The starting design is a 70-residue minibinder that lays two helices and their connecting loop against its target, a YciI family protein from Actinomadura.

Target sequence: MLHLLRLEYTKSEQAAEPHIKDHVAFLDRHHAAGTFLVSGQTVPSEQGGLIIAAGVDRATAEKIAAEDPFVHADVGRYTITTIVPGRTHPDLAGLLALDTP

Starting design: SNPYSLKRLQRWIDITRAQIAYVEANPEFFSEEVYQAALKFKKARLAKYERAYEEVKAERAAGGGSDEDQ

Backbone model:
């Protein structure tokens, strides 16, 4: 399963600024673990961010998102969309770490 | 039959092993629930790739195929 973790600021980008270092460390840990495959800001950036996660179930993805320092600081929240990939580029299948159901 | 080469399967095995090693070396980076779930899913994924690798390897030995995939 792939999980799309859509981050929205609950206040402003400026209100999130004091928490950016902790947020980046949170992203780095999960990227190094291979659970986060992509993370980035929206365009335009004030609309928030998106994380593409794989290799865990939905319940685990929800737990991880709830542990983001932005969520703890009440400056961001996540909406999660989970998909079972129907088509995947052959070079990405292993990197996506797709679970068996 | 498995659509992937031994070279590609070996790469994915190596990547997955490195991810497991990272999580095991850094337990303080994860809540207990996330730590256990990450290892469970990654180890299950590794086993799937290892089985696929052995299946392709056995097919080469049994089939005598001169596969150009080096």
């Amino acid at each position: 399963m792939l999980h799309l973790l859509r981050l929205e600021y609950t206040k402003s980008e400026q209100a999130a600024e004091p928490h950016i270092k902790d947020h980046v460390a949170f992203l780095d840990r999960h990227h190094a673990a291979g659970t986060f495959l992509v993370s980035g800001q929206t365009v335009p950036s004030e609309q928030g961010g998106l994380i593409i996660a794989a290799g865990v179930d939905r319940a685990t993805a929800e737990k991880i998102a709830a542990e983001d320092p932005f969520v703890h600081a009440d400056v961001g929240r996540y909406t999660i969309t989970t998909i079972v990939p129907g088509r995947t580029h052959p070079d990405l299948a292993g990197l996506l770490a797709l679970d068996t159901p | 039959s498995n659509p992937y080469s031994l070279k590609r399967l070996q790469r994915w095995i190596d990547i997955t092993r490195a991810q497991i090693a990272y999580v095991e070396a850094n337990p303080e980076f994860f809540s207990e629930e996330v730590y256990q779930a990450a290892l469970k899913f990654k180890k299950a994924r590794l086993a799937k790739y290892e089985r696929a690798y052995e299946e392709v390897k056995a097919e080469r030995a049994a089939g005598g195929g001169s596969d150009e995939d080096q």

The binder's first helix runs from the target's Asp91 and Gly94 to its Ala32, Ala33 and Gly34. The loop meets target Arg29, His30 and Glu67, and the second helix returns past target Lys63, Ile64, Thr60 and Val56 toward Ala97 and Thr100. Every structure here is modelled, and each gain, loss or tie is an estimate from computation, with nothing measured. Each round makes a replacement in the baseline, the best design so far.

## Round 1: Phe30

Phe30, in the binder's loop, rests against target His30 and Ala33. What follows from Phe30→Leu?

The variant ranks far worse and is dropped. No reliable binding arrangement emerges, so there are no new contacts to inspect. Leucine is also hydrophobic, which suggests that this spot needs the size or flat face of the ring.

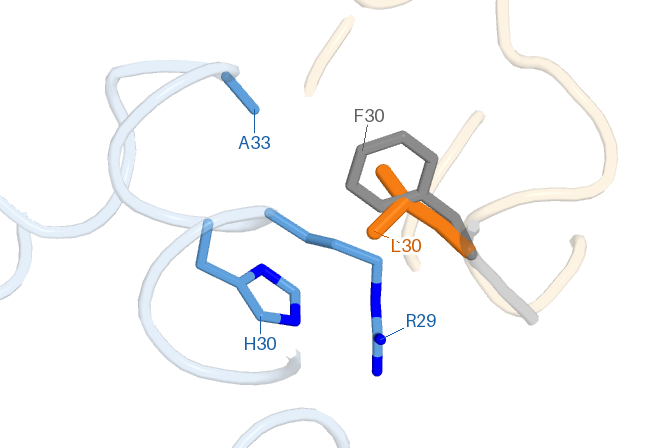
Phe30→Leu near target Arg29, His30 and Ala33, with the old side chain gray, the new one orange and target residues blue. The close-ups each come from a single predicted structure, whose polar contacts are dashed; the discussion ignores those that don't recur across predictions.

## Round 2: Phe41

On the binder's second helix, Phe41 covers target Gly55, Val56 and Asp57. How does Phe41→Trp fare?

It is predicted to be tolerated, and the baseline stands. Tryptophan covers the same residues, while binder Glu33 gains a salt bridge to target Lys63. The patch apparently has room for a larger ring but little reward for it.

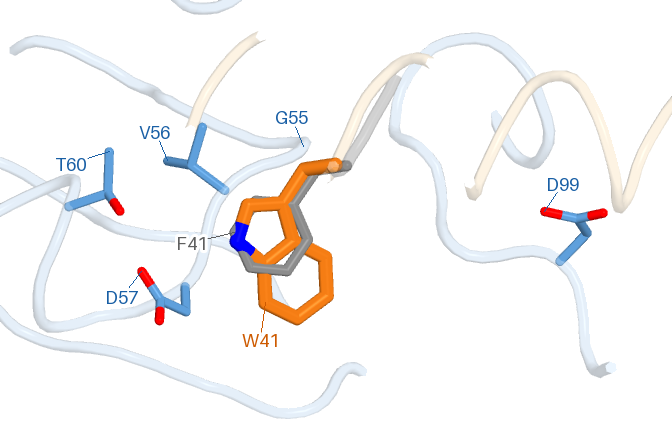
Phe41→Trp beside target Gly55, Val56 and Asp57.

## Round 3: Arg45

The binder's Arg45, a turn further along, lies against target Ala97. What does reversing its charge with Arg45→Glu do?

Predicted affinity decreases sharply, and arginine stays. The complex can no longer be modelled with confidence. One possibility is that a carboxylate sits poorly near the target's backbone oxygens and Asp99.

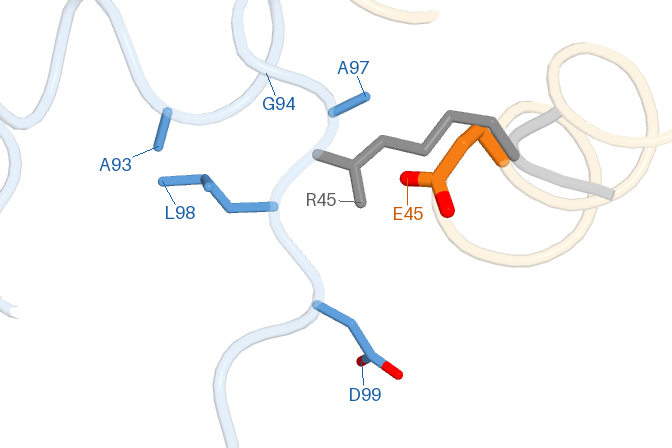
Arg45→Glu with target Gly94, Ala97, Leu98 and Asp99.

## Round 4: Tyr22

Tyr22, on the binder's first helix, spans target Ala32 and Ala33. Where does Tyr22→His rank?

Worse than the baseline, so it is set aside. Histidine keeps Ala32 but loses Ala33, and a new contact between binder Glu33 and target Lys63 does not compensate. The smaller, more polar ring probably covers the alanines' methyl groups less well.

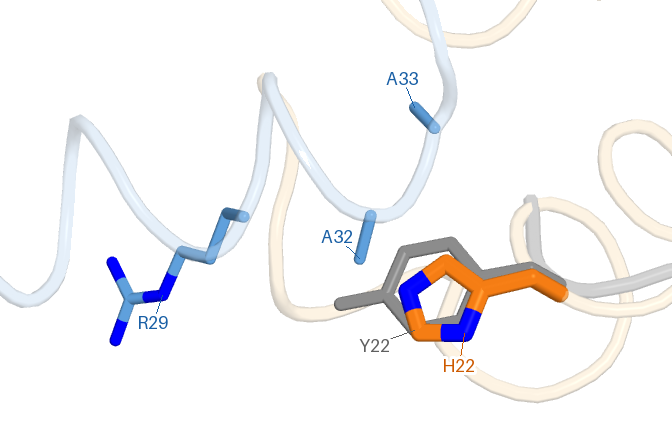
Tyr22→His beside target Ala32 and Ala33.

## Round 5: Tyr22

Tyr22→Leu puts a purely hydrocarbon side chain in place of the binder ring lying on target Ala32 and Ala33. How does it compare?

This replacement is predicted to be damaging and is not kept. Leucine, like histidine, touches only Ala32. Since a polar and a nonpolar substitute lose the same contact, reach seems to matter more than polarity.

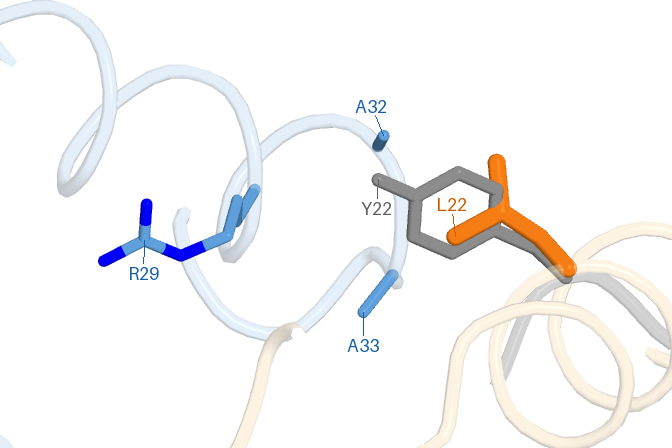
Tyr22→Leu with target Arg29, Ala32 and Ala33.

## Round 6: Ser31

The binder's loop residue Ser31 forms a hydrogen bond with target Glu67. What is the effect of Ser31→Asp?

Predicted affinity decreases, leaving the baseline in place. Aspartate only grazes Glu67, although binder Glu33 picks up a salt bridge to target Lys63. Serine's hydroxyl can donate a hydrogen bond to a carboxylate, whereas aspartate normally cannot and brings a like charge, which may explain the loss.

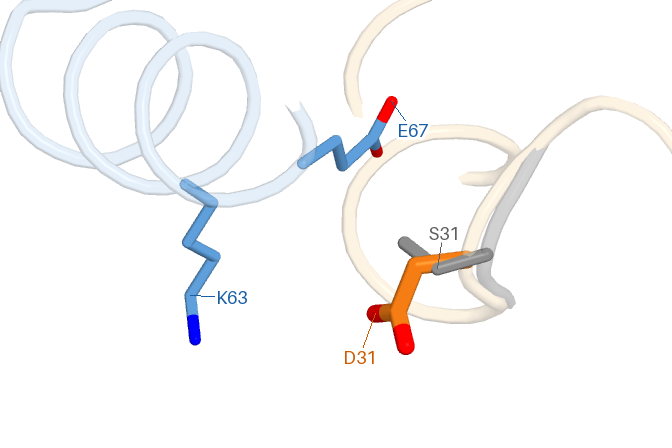
Ser31→Asp near target Lys63 and Glu67.

## Round 7: Tyr22

With Tyr22→Ile, the binder's ring over target Ala32 and Ala33 gives way to a side chain branched close to the backbone. What happens?

The design ranks worse, and tyrosine remains. Isoleucine holds only Ala32, and the salt bridge that appears between binder Glu33 and target Lys63 does not rescue it. All the shorter substitutes miss Ala33, strengthening the case for reach.

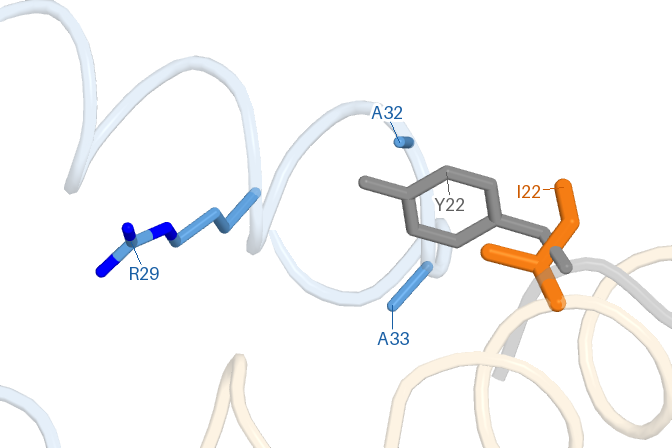
Tyr22→Ile alongside target Ala32 and Ala33.

## Round 8: Phe29

Phe29, in the binder's loop, leans on target Arg29. Does adding a hydroxyl through Phe29→Tyr matter?

The ranking is about the same, so the baseline is unchanged. Tyrosine leans on Arg29 too. Either ring offers a flat surface for an arginine to lie against, and the hydroxyl finds no evident partner.

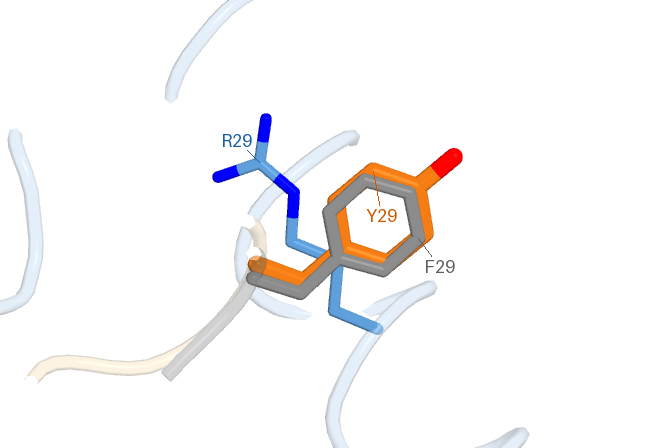
Phe29→Tyr next to target Arg29.

## Round 9: Ser31

Ser31→Lys places a positive charge where the binder's serine hydrogen-bonds to target Glu67. How does the design respond?

It ranks worse and is discarded. Lysine hardly meets Glu67, and target Lys63 loses its contact with binder Val34 while gaining one with binder Glu33. With both charges faring poorly, the likely requirement is a short donor in just the right place.

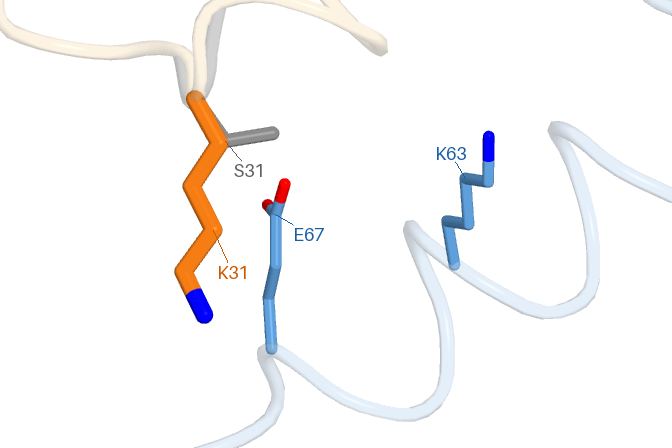
Ser31→Lys with target Lys63 and Glu67.

## Round 10: Lys42

Lys42, on the binder's second helix, presses against target Ala33 and hydrogen-bonds to both its backbone and target Thr35. What comes of Lys42→Met?

The replacement is predicted to be tolerated, though it is not adopted. Methionine gives up the hydrogen bonds but stays against Ala33, and binder Trp12 gains contact with target Ala93. A long, unbranched chain may supply much of what lysine contributes.

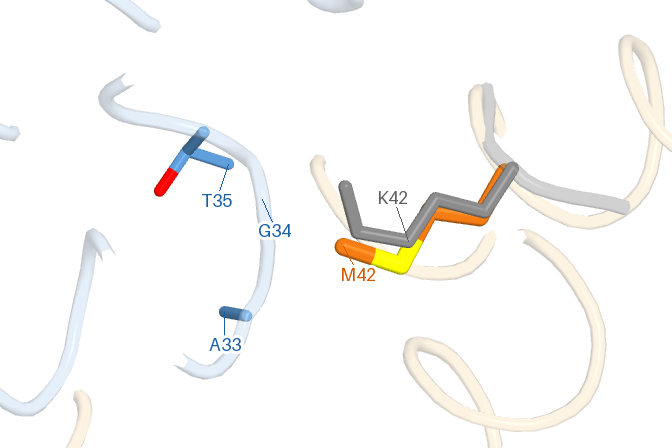
Lys42→Met beside target Ala33, Gly34 and Thr35.

## Round 11: Gln19

The binder's Gln19, on the first helix, sits over target Ala33 and Gly34. What does Gln19→His bring?

Predicted affinity increases, and His19 enters the baseline. Histidine touches the same residues, so the contacts alone do not explain the gain. A flat, less flexible ring may fit better over the backbone that glycine leaves exposed.

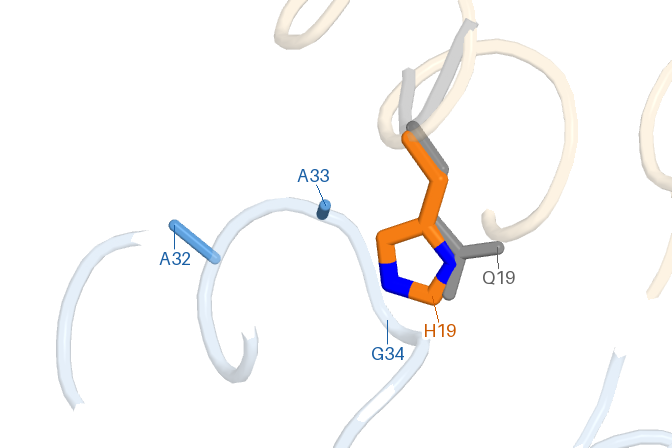
Gln19→His over target Ala32, Ala33 and Gly34.

## Round 12: Tyr49

Tyr49, on the binder's second helix, touches target Gly94 and hydrogen-bonds to its backbone. How does Tyr49→Leu turn out?

It is predicted to be advantageous and is carried forward with His19. Leucine leaves Gly94 for target Leu98, while binder Arg45 loses its contact with target Ala97. Nonpolar packing between the leucines may outweigh the hydrogen bond, or removing the bulky ring may let this part of the target settle differently.

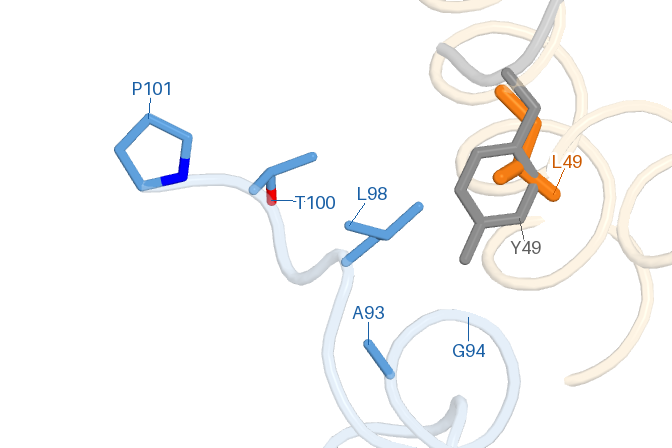
Tyr49→Leu near target Gly94 and Leu98.

## Round 13: Lys48

In this baseline, the binder's Lys48 lies along target Leu98. What is predicted for Lys48→Asn?

The replacement is predicted to be damaging, so lysine stays. Asparagine merely brushes target Asp99 and Thr100, although binder Arg45 regains target Ala97. It probably lacks the hydrocarbon length to cover Leu98, and it also removes a positive charge near Asp99.

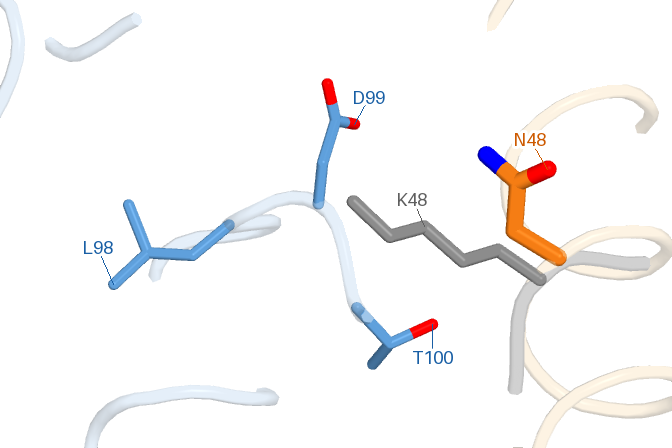
Lys48→Asn with target Leu98, Asp99 and Thr100.

## Round 14: Trp12

Trp12, on the binder's first helix, now spreads across target Ala93, Gly94 and Leu95. How does Trp12→Tyr compare?

The variant ranks worse and is dropped. Tyrosine retains only Gly94, and binder Tyr4 also loses target Ala93, though binder Arg45 recovers target Ala97. Tryptophan's broad fused rings seem better suited to covering this largely nonpolar stretch of helix.

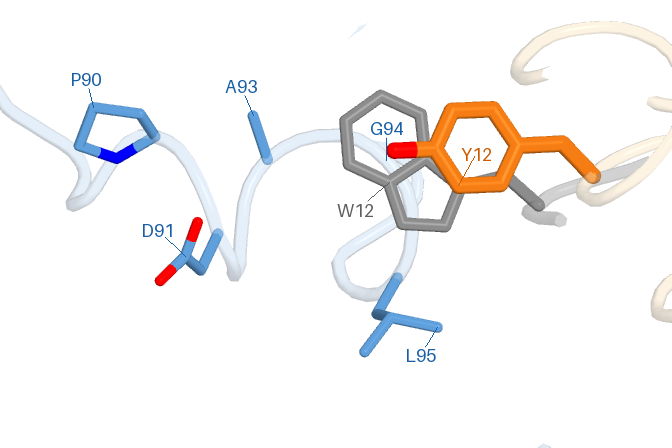
Trp12→Tyr against target Ala93, Gly94 and Leu95.

## Round 15: Ile15

Nearby on the same helix, the binder's Ile15 nestles against target Leu95. What does Ile15→Arg do there?

Predicted affinity decreases, and the baseline holds. Arginine makes scant contact with Leu95, while binder Arg45 again reaches target Ala97. A flexible, charged side chain that favors water is probably a poor substitute for compact hydrocarbon beside a leucine.

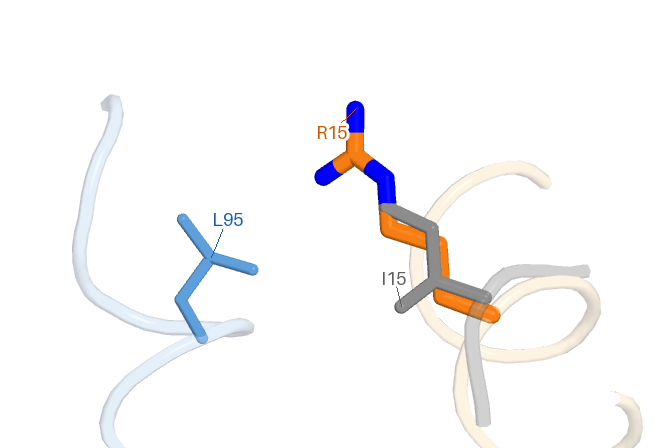
Ile15→Arg next to target Leu95.

## Round 16: Lys48

Lys48→Arg changes the charged tip of the binder side chain resting on target Leu98. Where does that leave the design?

It ranks roughly level with the baseline, which keeps lysine. Arginine hydrogen-bonds to the backbone of Leu98 in place of the packing contact. Set beside asparagine, this suggests that length, positive charge or both are useful here.

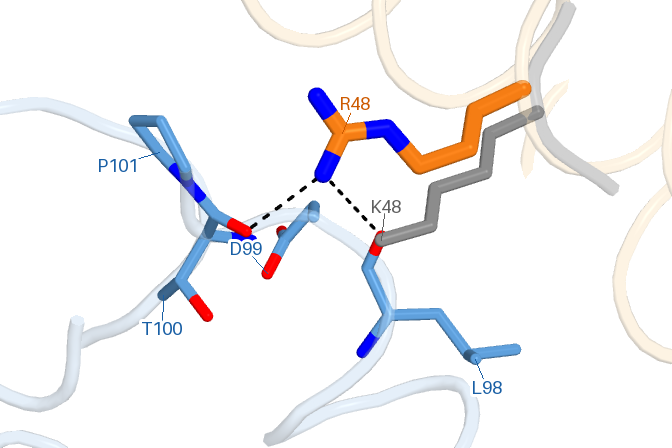
Lys48→Arg near target Leu98, Asp99 and Thr100.

## Round 17: Lys42

The binder's Lys42 still lies on target Ala33, with hydrogen bonds to that residue's backbone and to target Thr35. What follows from Lys42→Leu?

The design ranks far worse and is rejected. Leucine loses the hydrogen bonds and nearly all contact with Ala33. Binder Trp12 newly touches target Asp91, and binder His19 bonds to the backbone of target Ala32, without making up the loss. Methionine was tolerated without lysine's hydrogen bonds, albeit in an earlier baseline, so leucine's shorter, branched shape is the likelier problem.

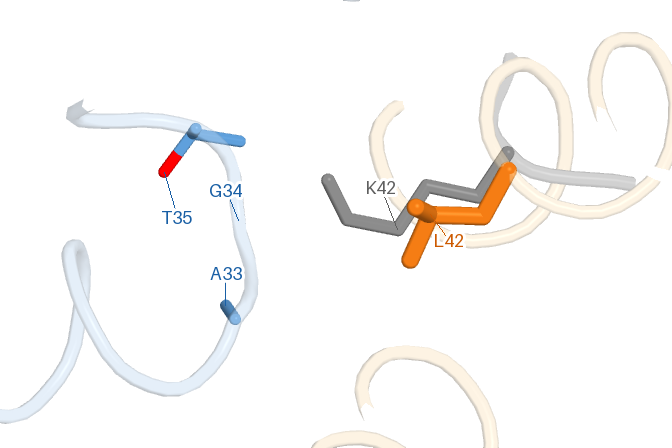
Lys42→Leu with target Ala33, Gly34 and Thr35.

## Round 18: Arg45

In the current baseline, binder Arg45 hydrogen-bonds to the backbone of target Leu95. How does Arg45→Asn fare?

It ranks better, and Asn45 joins His19 and Leu49 in the baseline. Asparagine settles against target Ala97 without the bond to Leu95, and binder Phe41 loses target Gly55. A compact, neutral amide may fit here more easily than arginine. Positive charge thus seems dispensable, and glutamate's earlier result may reflect its negative charge.

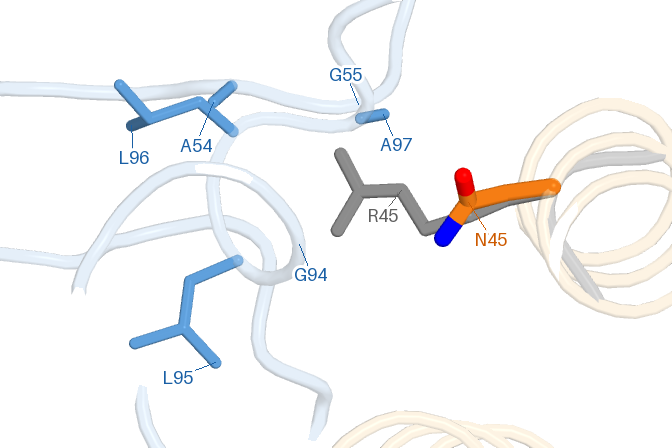
Arg45→Asn among target Gly55, Leu95, Leu96 and Ala97.

## Round 19: Phe29

The binder's Phe29 continues to rest on target Arg29. What does Phe29→Tyr do in this updated baseline?

Predicted affinity is essentially unchanged, and phenylalanine stays. Tyrosine again makes the same contact with Arg29, suggesting that the ring does the work in either background.

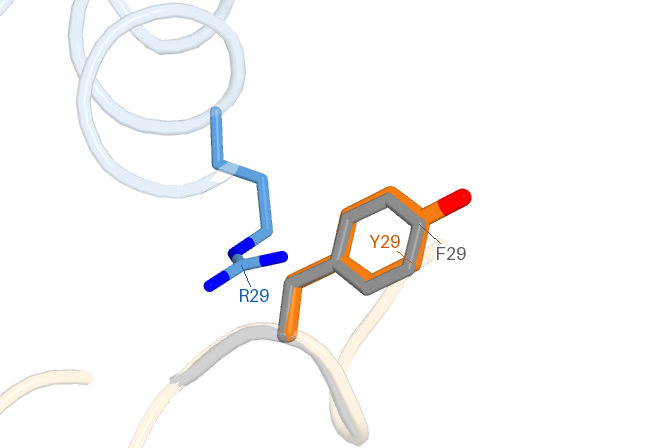
Phe29→Tyr beside target Arg29.

## The resulting design

The best design overall combines Gln19→His, Tyr49→Leu and Arg45→Asn. It ranks far better than the start and has a confidently predicted interface. In that model, binder Lys48 forms a salt bridge with target Asp99, and Leu49 no longer shows a direct contact, so the reason for its benefit remains uncertain.

Final sequence: SNPYSLKRLQRWIDITRAHIAYVEANPEFFSEEVYQAALKFKKANLAKLERAYEEVKAERAAGGGSDEDQ

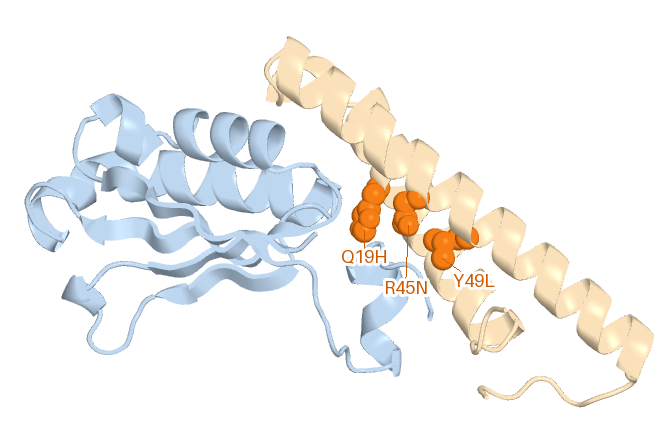
The whole final complex, with the target pale blue, the binder pale orange and the side chains that differ from the start as orange spheres.

## What the predictions favor

Around target Ala33, the predictions favor rings and reach: binder Phe30, Tyr22 and His19, with long, unbranched lysine or methionine at position 42. Leucine at binder position 30 or 42 is especially costly, and shorter substitutes for Tyr22 also lose ground. Target Ala93 to Leu95 is best served by broad or compact nonpolar side chains, binder Trp12 and Ile15, in preference to tyrosine and arginine respectively.

Near target Ala97 to Asp99, the favored binder residues are neutral asparagine at 45, lysine or arginine at 48 and leucine at 49. Glutamate at 45 and asparagine at 48 are best avoided. Opposite target Glu67, the binder's small Ser31 is preferred to either aspartate or lysine.

Binder positions 29 and 41 each accept the other aromatic tried. The salt bridges from binder Arg8 to target Asp91 and from binder Glu33 to target Lys63 are never tested directly, although the latter also appears in variants that rank worse. Overall, the predictions favor close coverage of the target's small and nonpolar residues over simply adding polar contacts.